# Mutating a minibinder against a SigE family sigma factor

The starting design was a 69-residue minibinder that laid two helices against a SigE family RNA polymerase sigma factor from Actinomycetota. All structures and outcomes here were computed, not measured in an assay.

Target sequence: MSPPAAWHDDLLALYRERYEPMVRLAYLLTANRSVAEEIVQDAFVSVHRRWDHATSPGGYLRTTVVNNARSWHRRRALEERRRPARPVDAGLPADEMWDMLQRLPDRQRAAVVLRFYEDLPDADIARILGCRLPTVRTAVHRGLSALRKEMQG

Starting binder sequence: SRRKILRFQARVSREFRRIIRPLRRAIRSLARSRRARSPRGRALRSLLEFYIEMFRRFNRLMDAILDLD

A model of the two together, with the target as the first chain:
């Protein structure tokens, strides 16, 4: 994947450092590698547009990726009611686990992924998701409970 | 039951090991031939590191599920 030629050296450096980790994050949220790459590329375009206004471009990038993936997931659910589901792009081992993550409600999935795959403290998760800290704790607990229930049944 | 959760964890762990073990072997072979720093060697190490990290994160999630309640 190649960045646009017009990007500044600092943005290029961020791209080289963060592109693959952000694709992994988007993949965990969407279970679709090509969608994940598209989401991340769009997020870098947003970072470029806001470069002079961003106090933390890496943090802004992650927040944009998470929220774009959540928006995509919601839209896909609406489209699946009208069209057959497309095959899931299985880019990681344990397809069964990733399928279970996709069945979680939106906030629960994002909270679990951010907590356990991105190692973020709950305060950072709350900031990214735009909710209060106790809401993050509840979402993680309910997400873990739902995953446990699926593994048992 | 806890047993079903542990069986699920074992199943996923086997899939991770099926990927990780051959990568480790390939990297050792390149090191013996002094090709560890070649483009292929760097790519294999990057891929190995990715799967090891994903496996570690999976186990963290499983620990939290087992400790729930």
């Amino acid at each position: 994947m190649s960045p646009p030629a017009a990007w500044h050296d600092d943005l290029l450096a961020l791209y080289r450092e963060r592109y693959e980790p952000m694709v992994r994050l988007a993949y965990l949220l969407t279970a679709n590698r090509s969608v994940a790459e598209e989401i991340v590329q769009d997020a870098f375009v947003s970072v470029h547009r806001r470069w002079d206004h961003a106090t933390s471009p890496g943090g802004y990038l992650r927040t944009t990726v998470v929220n774009n993936a959540r928006s995509w997931h919601r839209r896909r659910a609406l489209e699946e009611r009208r069209r057959p589901a497309r095959p899931v792009d299985a880019g990681l081992p344990a397809d069964e686990m990733w399928d279970m993550l996709q069945r979680l409600p939106d906030r629960q999935r994002a909270a679990v992924v951010l907590r356990f795959y991105e190692d973020l403290p709950d305060a950072d998760i709350a900031r990214i998701l735009g909710c209060r800290l106790p809401t993050v704790r509840t979402a993680v607990h309910r997400g873990l409970s739902a995953l446990r229930k699926e593994m048992q049944g | 039951s806890r047993r079903k959760i542990l069986r699920f964890q074992a199943r996923v762990s086997r899939e991770f090991r099926r990927i990780i073990r051959p990568l480790r072997r390939a990297i050792r072979s390149l090191a013996r031939s002094r090709r560890a720093r070649s483009p292929r060697g760097r790519a294999l190490r990057s891929l190995l590191e990715f799967y090891i990290e994903m496996f570690r994160r999976f186990n963290r999630l499983m620990d939290a599920i087992l400790d729930l309640d």

On the binder's first helix, F8 rested against target E96, M97, M100 and M151. On the second, R57 and R60 formed salt bridges with target D119, while L61, A64 and I65 covered a nonpolar patch around target F116, L144 and L147. Just beyond, L68 lay along the target helix bearing H141 and R148.

Each step mutated the working design, the best binder so far. Residues numbered above 69 are the target's, and lower numbers are the binder's unless marked otherwise.

## Step 1. I5->R and R56->S

I5->R with R56->S gave a poorer predicted binder. On the first helix, R5 kept isoleucine's contacts with target R148 and M151 but lost Q152, and I65 left L144. Position 56 had no stable contact either way. A positive charge beside R148 may have been unfavorable.

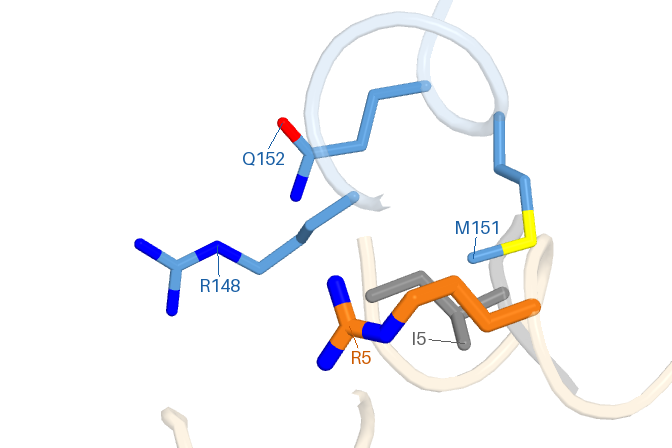
I5->R near target R148, M151 and Q152, with the old side chain gray, the new one orange and target residues blue. Dashes in these pictures mark polar contacts in a single prediction; the discussion ignores those that don't recur across predictions.

## Step 2. F8->N and L68->Y

The F8->N, L68->Y variant was compared with the working design, and its predicted binding was far worse. Small, polar N8 retained only target M151, suggesting lost nonpolar coverage. Y68 added a hydrogen bond to H141 but lost the backbone bond to R148, and the R57 salt bridge disappeared.

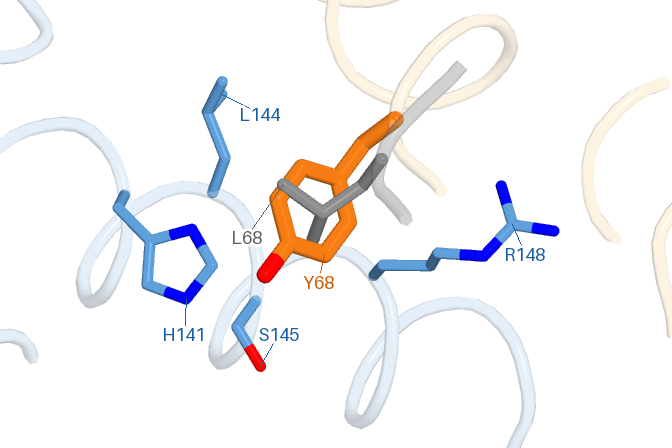
L68->Y beside target H141, L144, S145 and R148.

## Step 3. L68->Y and D69->E

L68->Y with D69->E appeared to compromise modelled binding. Y68 again bonded to target H141 but no longer lay against R148, and position 69 lost its faint touch there. I65 gained a backbone bond to R148 while leaving L144, so the bulkier ring may have shifted the binder's tail.

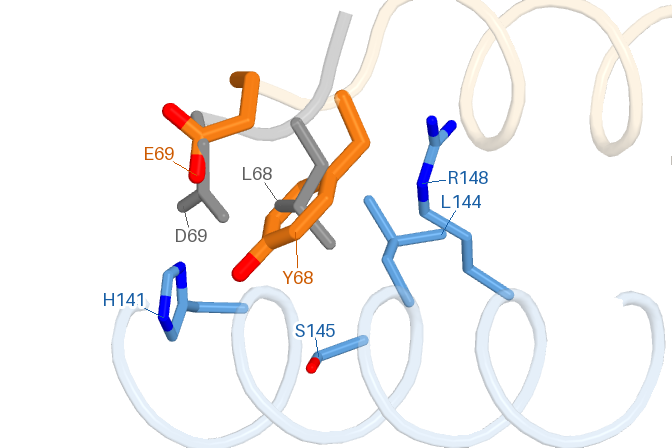
L68->Y and D69->E near target H141, L144, S145 and R148.

## Step 4. V12->Q and F50->Y

The V12->Q, F50->Y variant was predicted to bind better, and both mutations entered the working design. On the first helix, V12 had touched target A94, whereas the longer, polar Q12 hydrogen-bonded to E96. On the second, Y50 stayed against target R24, while R57 lost its salt bridge. The new bond may have helped, but neither mutation was tested alone.

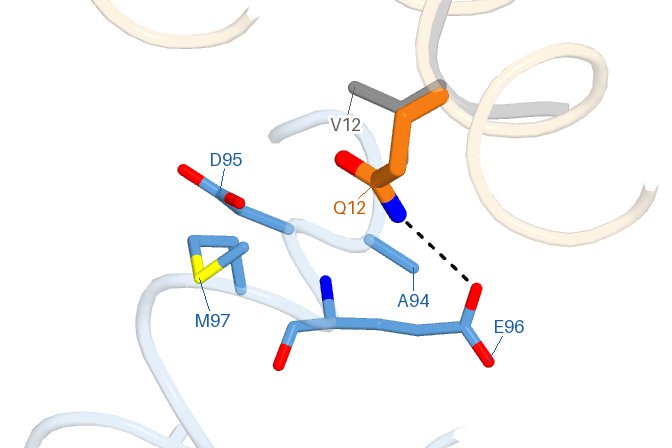
V12->Q beside target A94, D95, E96 and M97.

## Step 5. F8->I and M62->F

Pairing F8->I with M62->F brought a computed loss in affinity. I8 gave up target M97 and M100. On the second helix, F62 kept M151 and reached M97, but its neighbors L61 and I65 lost L147 and L144, respectively. A ring at 62 apparently could not replace the one at 8.

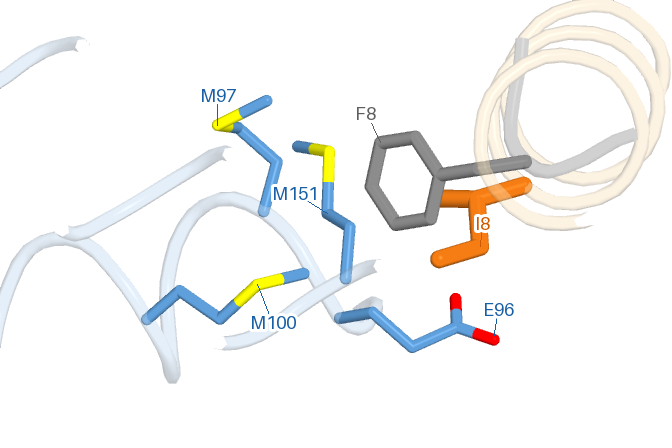
F8->I among target E96, M97, M100 and M151.

## Step 6. F8->W and L68->Y

With F8->W and L68->Y, the binder's predicted affinity fell sharply. W8 preserved phenylalanine's contacts and hydrogen-bonded to target E96. Y68 bonded to H141 but stopped packing against R148, and I65 again left L144. The added hydrogen bonds seemingly did not offset a poorer fit of the larger rings.

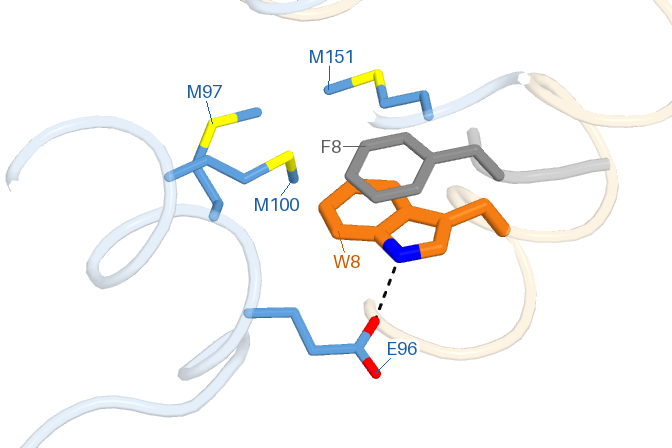
F8->W among target E96, M97, M100 and M151.

## Step 7. K4->W and F8->T

K4->W with F8->T was expected to make a far poorer binder. Early in the first helix, W4 spread over target R148, M151 and Q152 but lacked lysine's hydrogen bond to the Q152 backbone. T8 reached only M151, probably being too short to span across to M97 and M100.

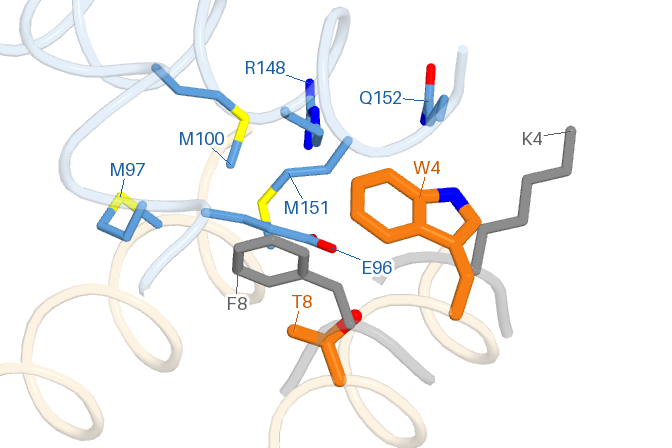
F8->T and K4->W near target E96, M97, M100, R148, M151 and Q152.

## Step 8. L47->N and L61->H

The L47->N, L61->H variant was judged better in predicted binding and became the working design. Position 47 made no lasting contact before or after. H61 kept target M97, F116 and Y117, exchanged L147 for V112, and hydrogen-bonded to Y117, while Y50 gained L92. A compact polar ring plausibly suited this partly polar site, although its contribution was not isolated.

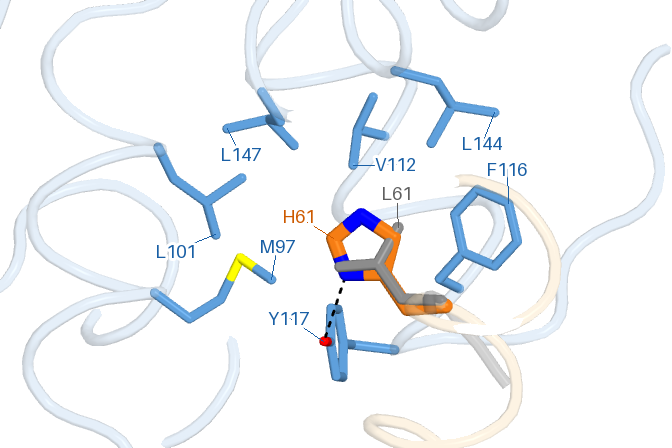
L61->H among target M97, V112, F116, Y117 and L147.

## Step 9. A64->E and L68->A

A64->E with L68->A appeared to compromise predicted binding severely, and the binder could not be placed reliably. A64 had faced target F116 and L144, likely poor surroundings for a charge. Alanine at 68 would have removed much of leucine's reach along the target helix.

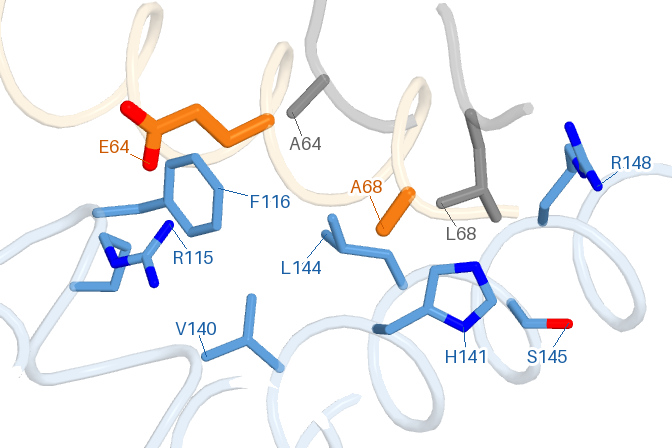
L68->A and A64->E, overlaid on the earlier pose, near target F116, H141, L144 and R148.

## Step 10. F8->T and Y50->A

The F8->T, Y50->A variant was predicted to bind far worse, with no trustworthy arrangement of the complex. Removing both rings presumably weakened separate patches, around target M97 and M100 for F8, and target R24 and L92 for Y50.

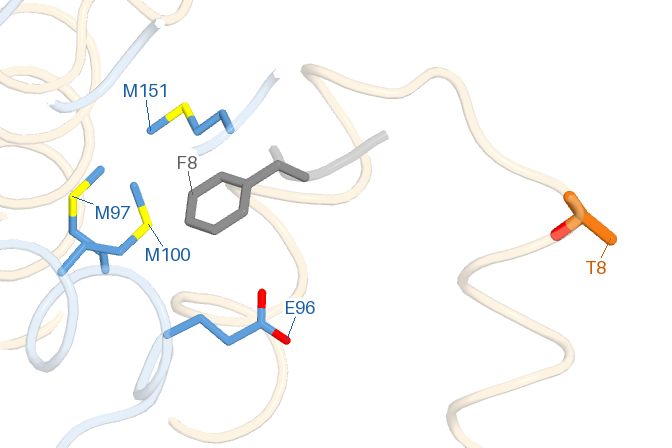
F8->T, overlaid on the earlier pose, near target E96, M97, M100 and M151.

## Step 11. S46->R and L68->V

Combining S46->R with L68->V brought essentially no change in computed affinity, and neither was kept. Position 46 remained off the interface. V68 lost target S145 but retained H141, L144 and R148, including the backbone hydrogen bond, so a smaller branched side chain seemed sufficient.

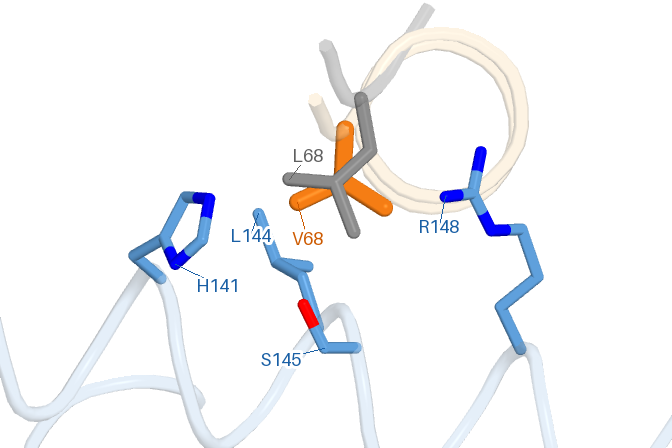
L68->V beside target H141, L144, S145 and R148.

## Step 12. R60->Y and L68->R

After R60->Y and L68->R, modelled affinity dropped steeply and the binder's placement became uncertain. R60 had bonded to the target F116 backbone and paired with D119, a salt bridge tyrosine could not make. R68 would also have brought positive charge near R148.

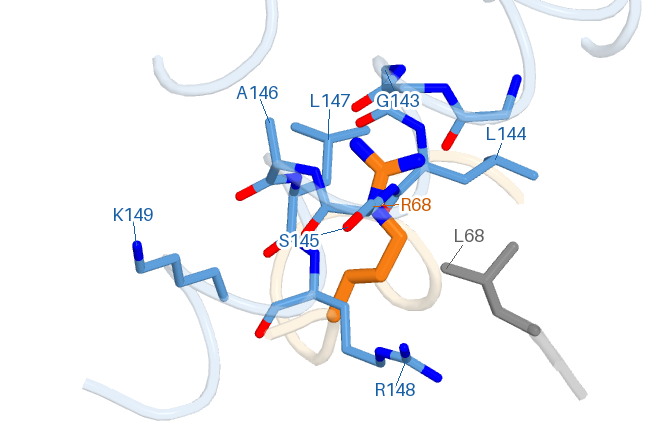
L68->R, overlaid on the earlier pose, along target H141 through K149.

## Step 13. Q12->M and R60->L

Q12->M with R60->L yielded a much poorer predicted binder, without a dependable pose. Both mutations put nonpolar side chains where polar ones had engaged target acids, E96 for Q12 and D119 for R60, which may explain the decline.

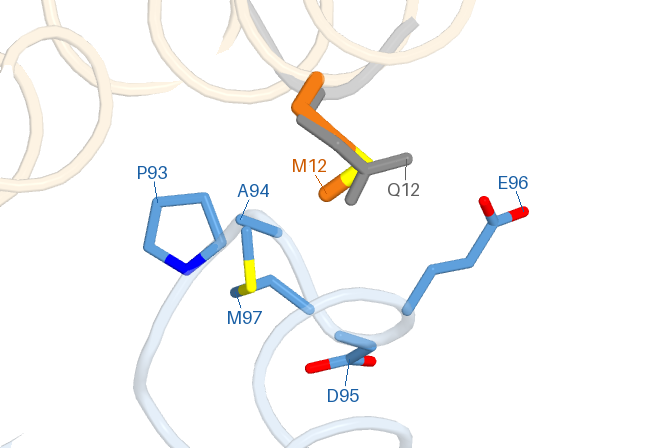
Q12->M, overlaid on the earlier pose, near target P93 through M97.

## Step 14. F8->W and F58->L

The F8->W, F58->L variant was judged worse in computed binding. W8 hydrogen-bonded to target E96 but lost M100, while L58, on the second helix, kept M97. Q12 stopped packing against E96 and F16 left A94, suggesting that tryptophan nudged the first helix.

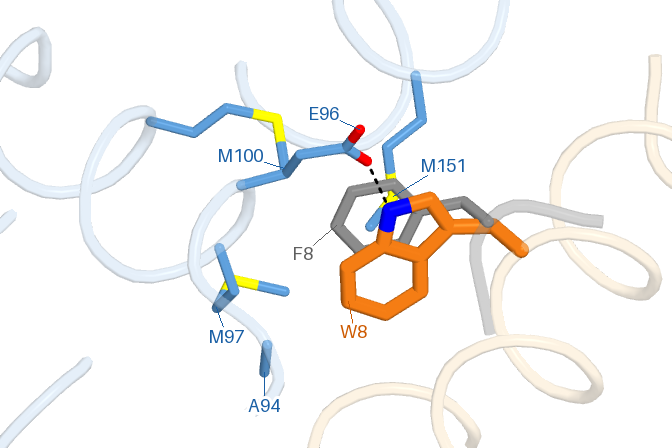
F8->W near target A94, E96, M97, M100 and M151.

## Step 15. R11->H and Q12->A

R11->H with Q12->A appeared neutral for predicted binding and was not carried forward. The R11 salt bridge and Q12 hydrogen bond to target E96 both vanished, while A12 still touched A94. These bonds thus seemed dispensable, cautioning against crediting Q12 for step 4.

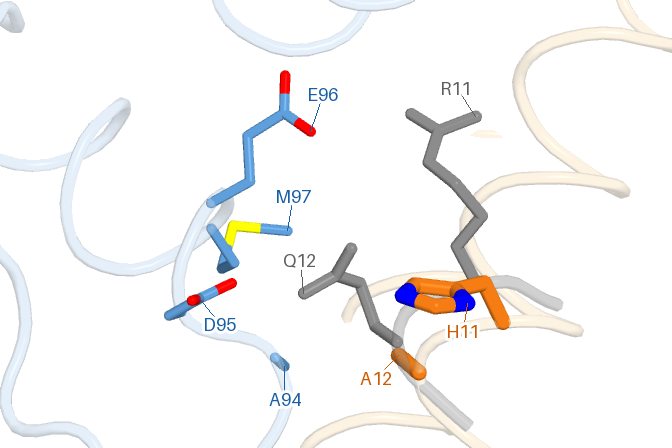
Q12->A and R11->H beside target A94, D95, E96 and M97.

## Step 16. S1->D and R60->Q

The S1->D, R60->Q variant was expected to bind far worse, and no reliable pose emerged. S1, at the binder's tip, had only grazed target Q152. Neutral glutamine's inability to form a salt bridge with D119 was therefore the likelier cause, though this was not tested separately.

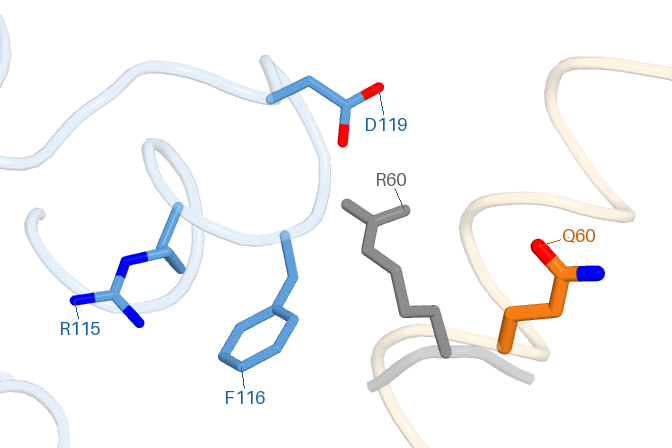
R60->Q, overlaid on the earlier pose, near target R115, F116 and D119.

## Step 17. K4->T and A64->Y

K4->T with A64->Y left computed affinity about the same, and the working design stood. T4 lost the hydrogen bond to target Q152, and Y64 met F116 and L144 as alanine had. Position 64 apparently had room for a ring.

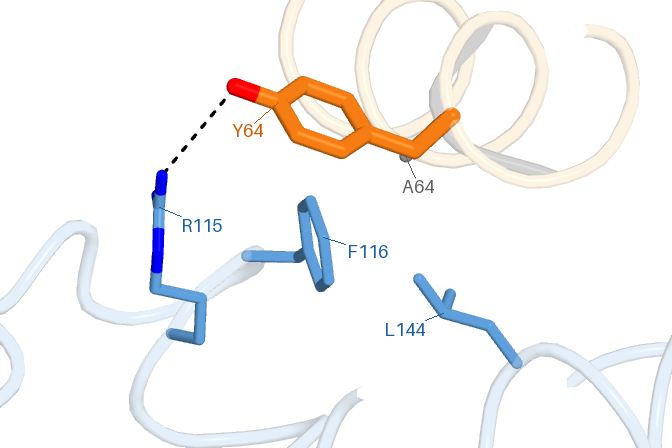
A64->Y beside target R115, F116 and L144.

## Step 18. F8->R and H61->Y

With F8->R and H61->Y, predicted affinity fell greatly. R8 formed a salt bridge with target E96 and bonded to the M151 backbone, but left M97, while Q12 lost E96. Y61 reached L101 and L147 but gave up F116 and the hydrogen bond to Y117. Either exchange could have been costly.

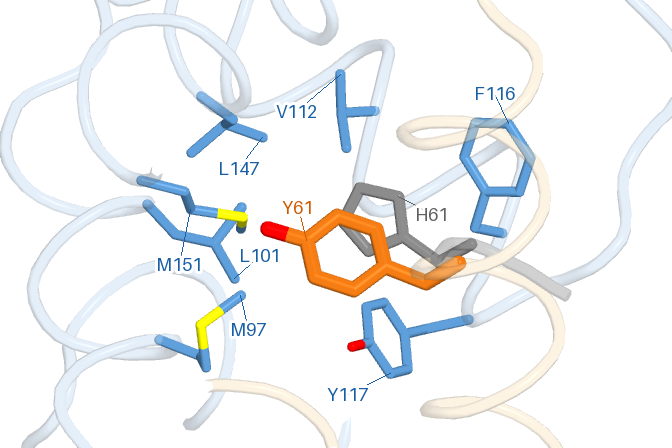
H61->Y among target M97, L101, V112, F116, Y117 and L147.

## Step 19. I5->P and R57->K

I5->P with R57->K made a far poorer predicted binder whose position remained unresolved. I5 had rested on target R148, M151 and Q152, and proline may have distorted its helix. Lysine kept the charge at 57 but perhaps not arginine's packing and backbone bond at Y117.

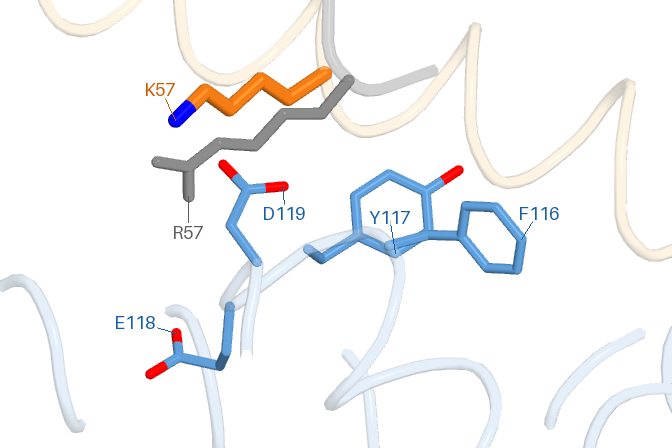
R57->K, overlaid on the earlier pose, near target F116, Y117, E118 and D119.

## The final design and what the target wants

The best design came from step 8 and carried V12->Q, L47->N, F50->Y and L61->H. It was predicted to bind better than the start, with a confidently modelled interface.

Final binder sequence: SRRKILRFQARQSREFRRIIRPLRRAIRSLARSRRARSPRGRALRSNLEYYIEMFRRFNRHMDAILDLD

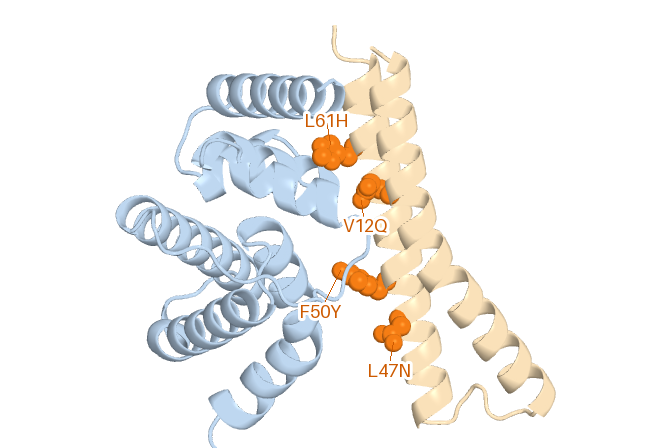
The final complex, with the target pale blue, the binder pale orange and side chains that differ from the start as orange spheres.

Because mutations came in pairs, preferences at single positions remained inferences. The predictions favored phenylalanine at binder position 8, spanning target M97, M100 and M151, and arginine at 60, engaging D119 and the F116 backbone. They favored leucine or valine at 68, with I65 seated on L144. Histidine at 61, bonded to Y117, belonged to an improving pair, as did Q12 and Y50.

Positions 11, 12 and 46 tolerated some change, and 64 accepted tyrosine. The predictions disfavored every variant replacing F8 or R60, along with those carrying tyrosine, alanine or arginine at 68, glutamate at 64, or arginine or proline at 5. Extra hydrogen bonds at 8 or 68 never rescued a design that disturbed the nonpolar fit there.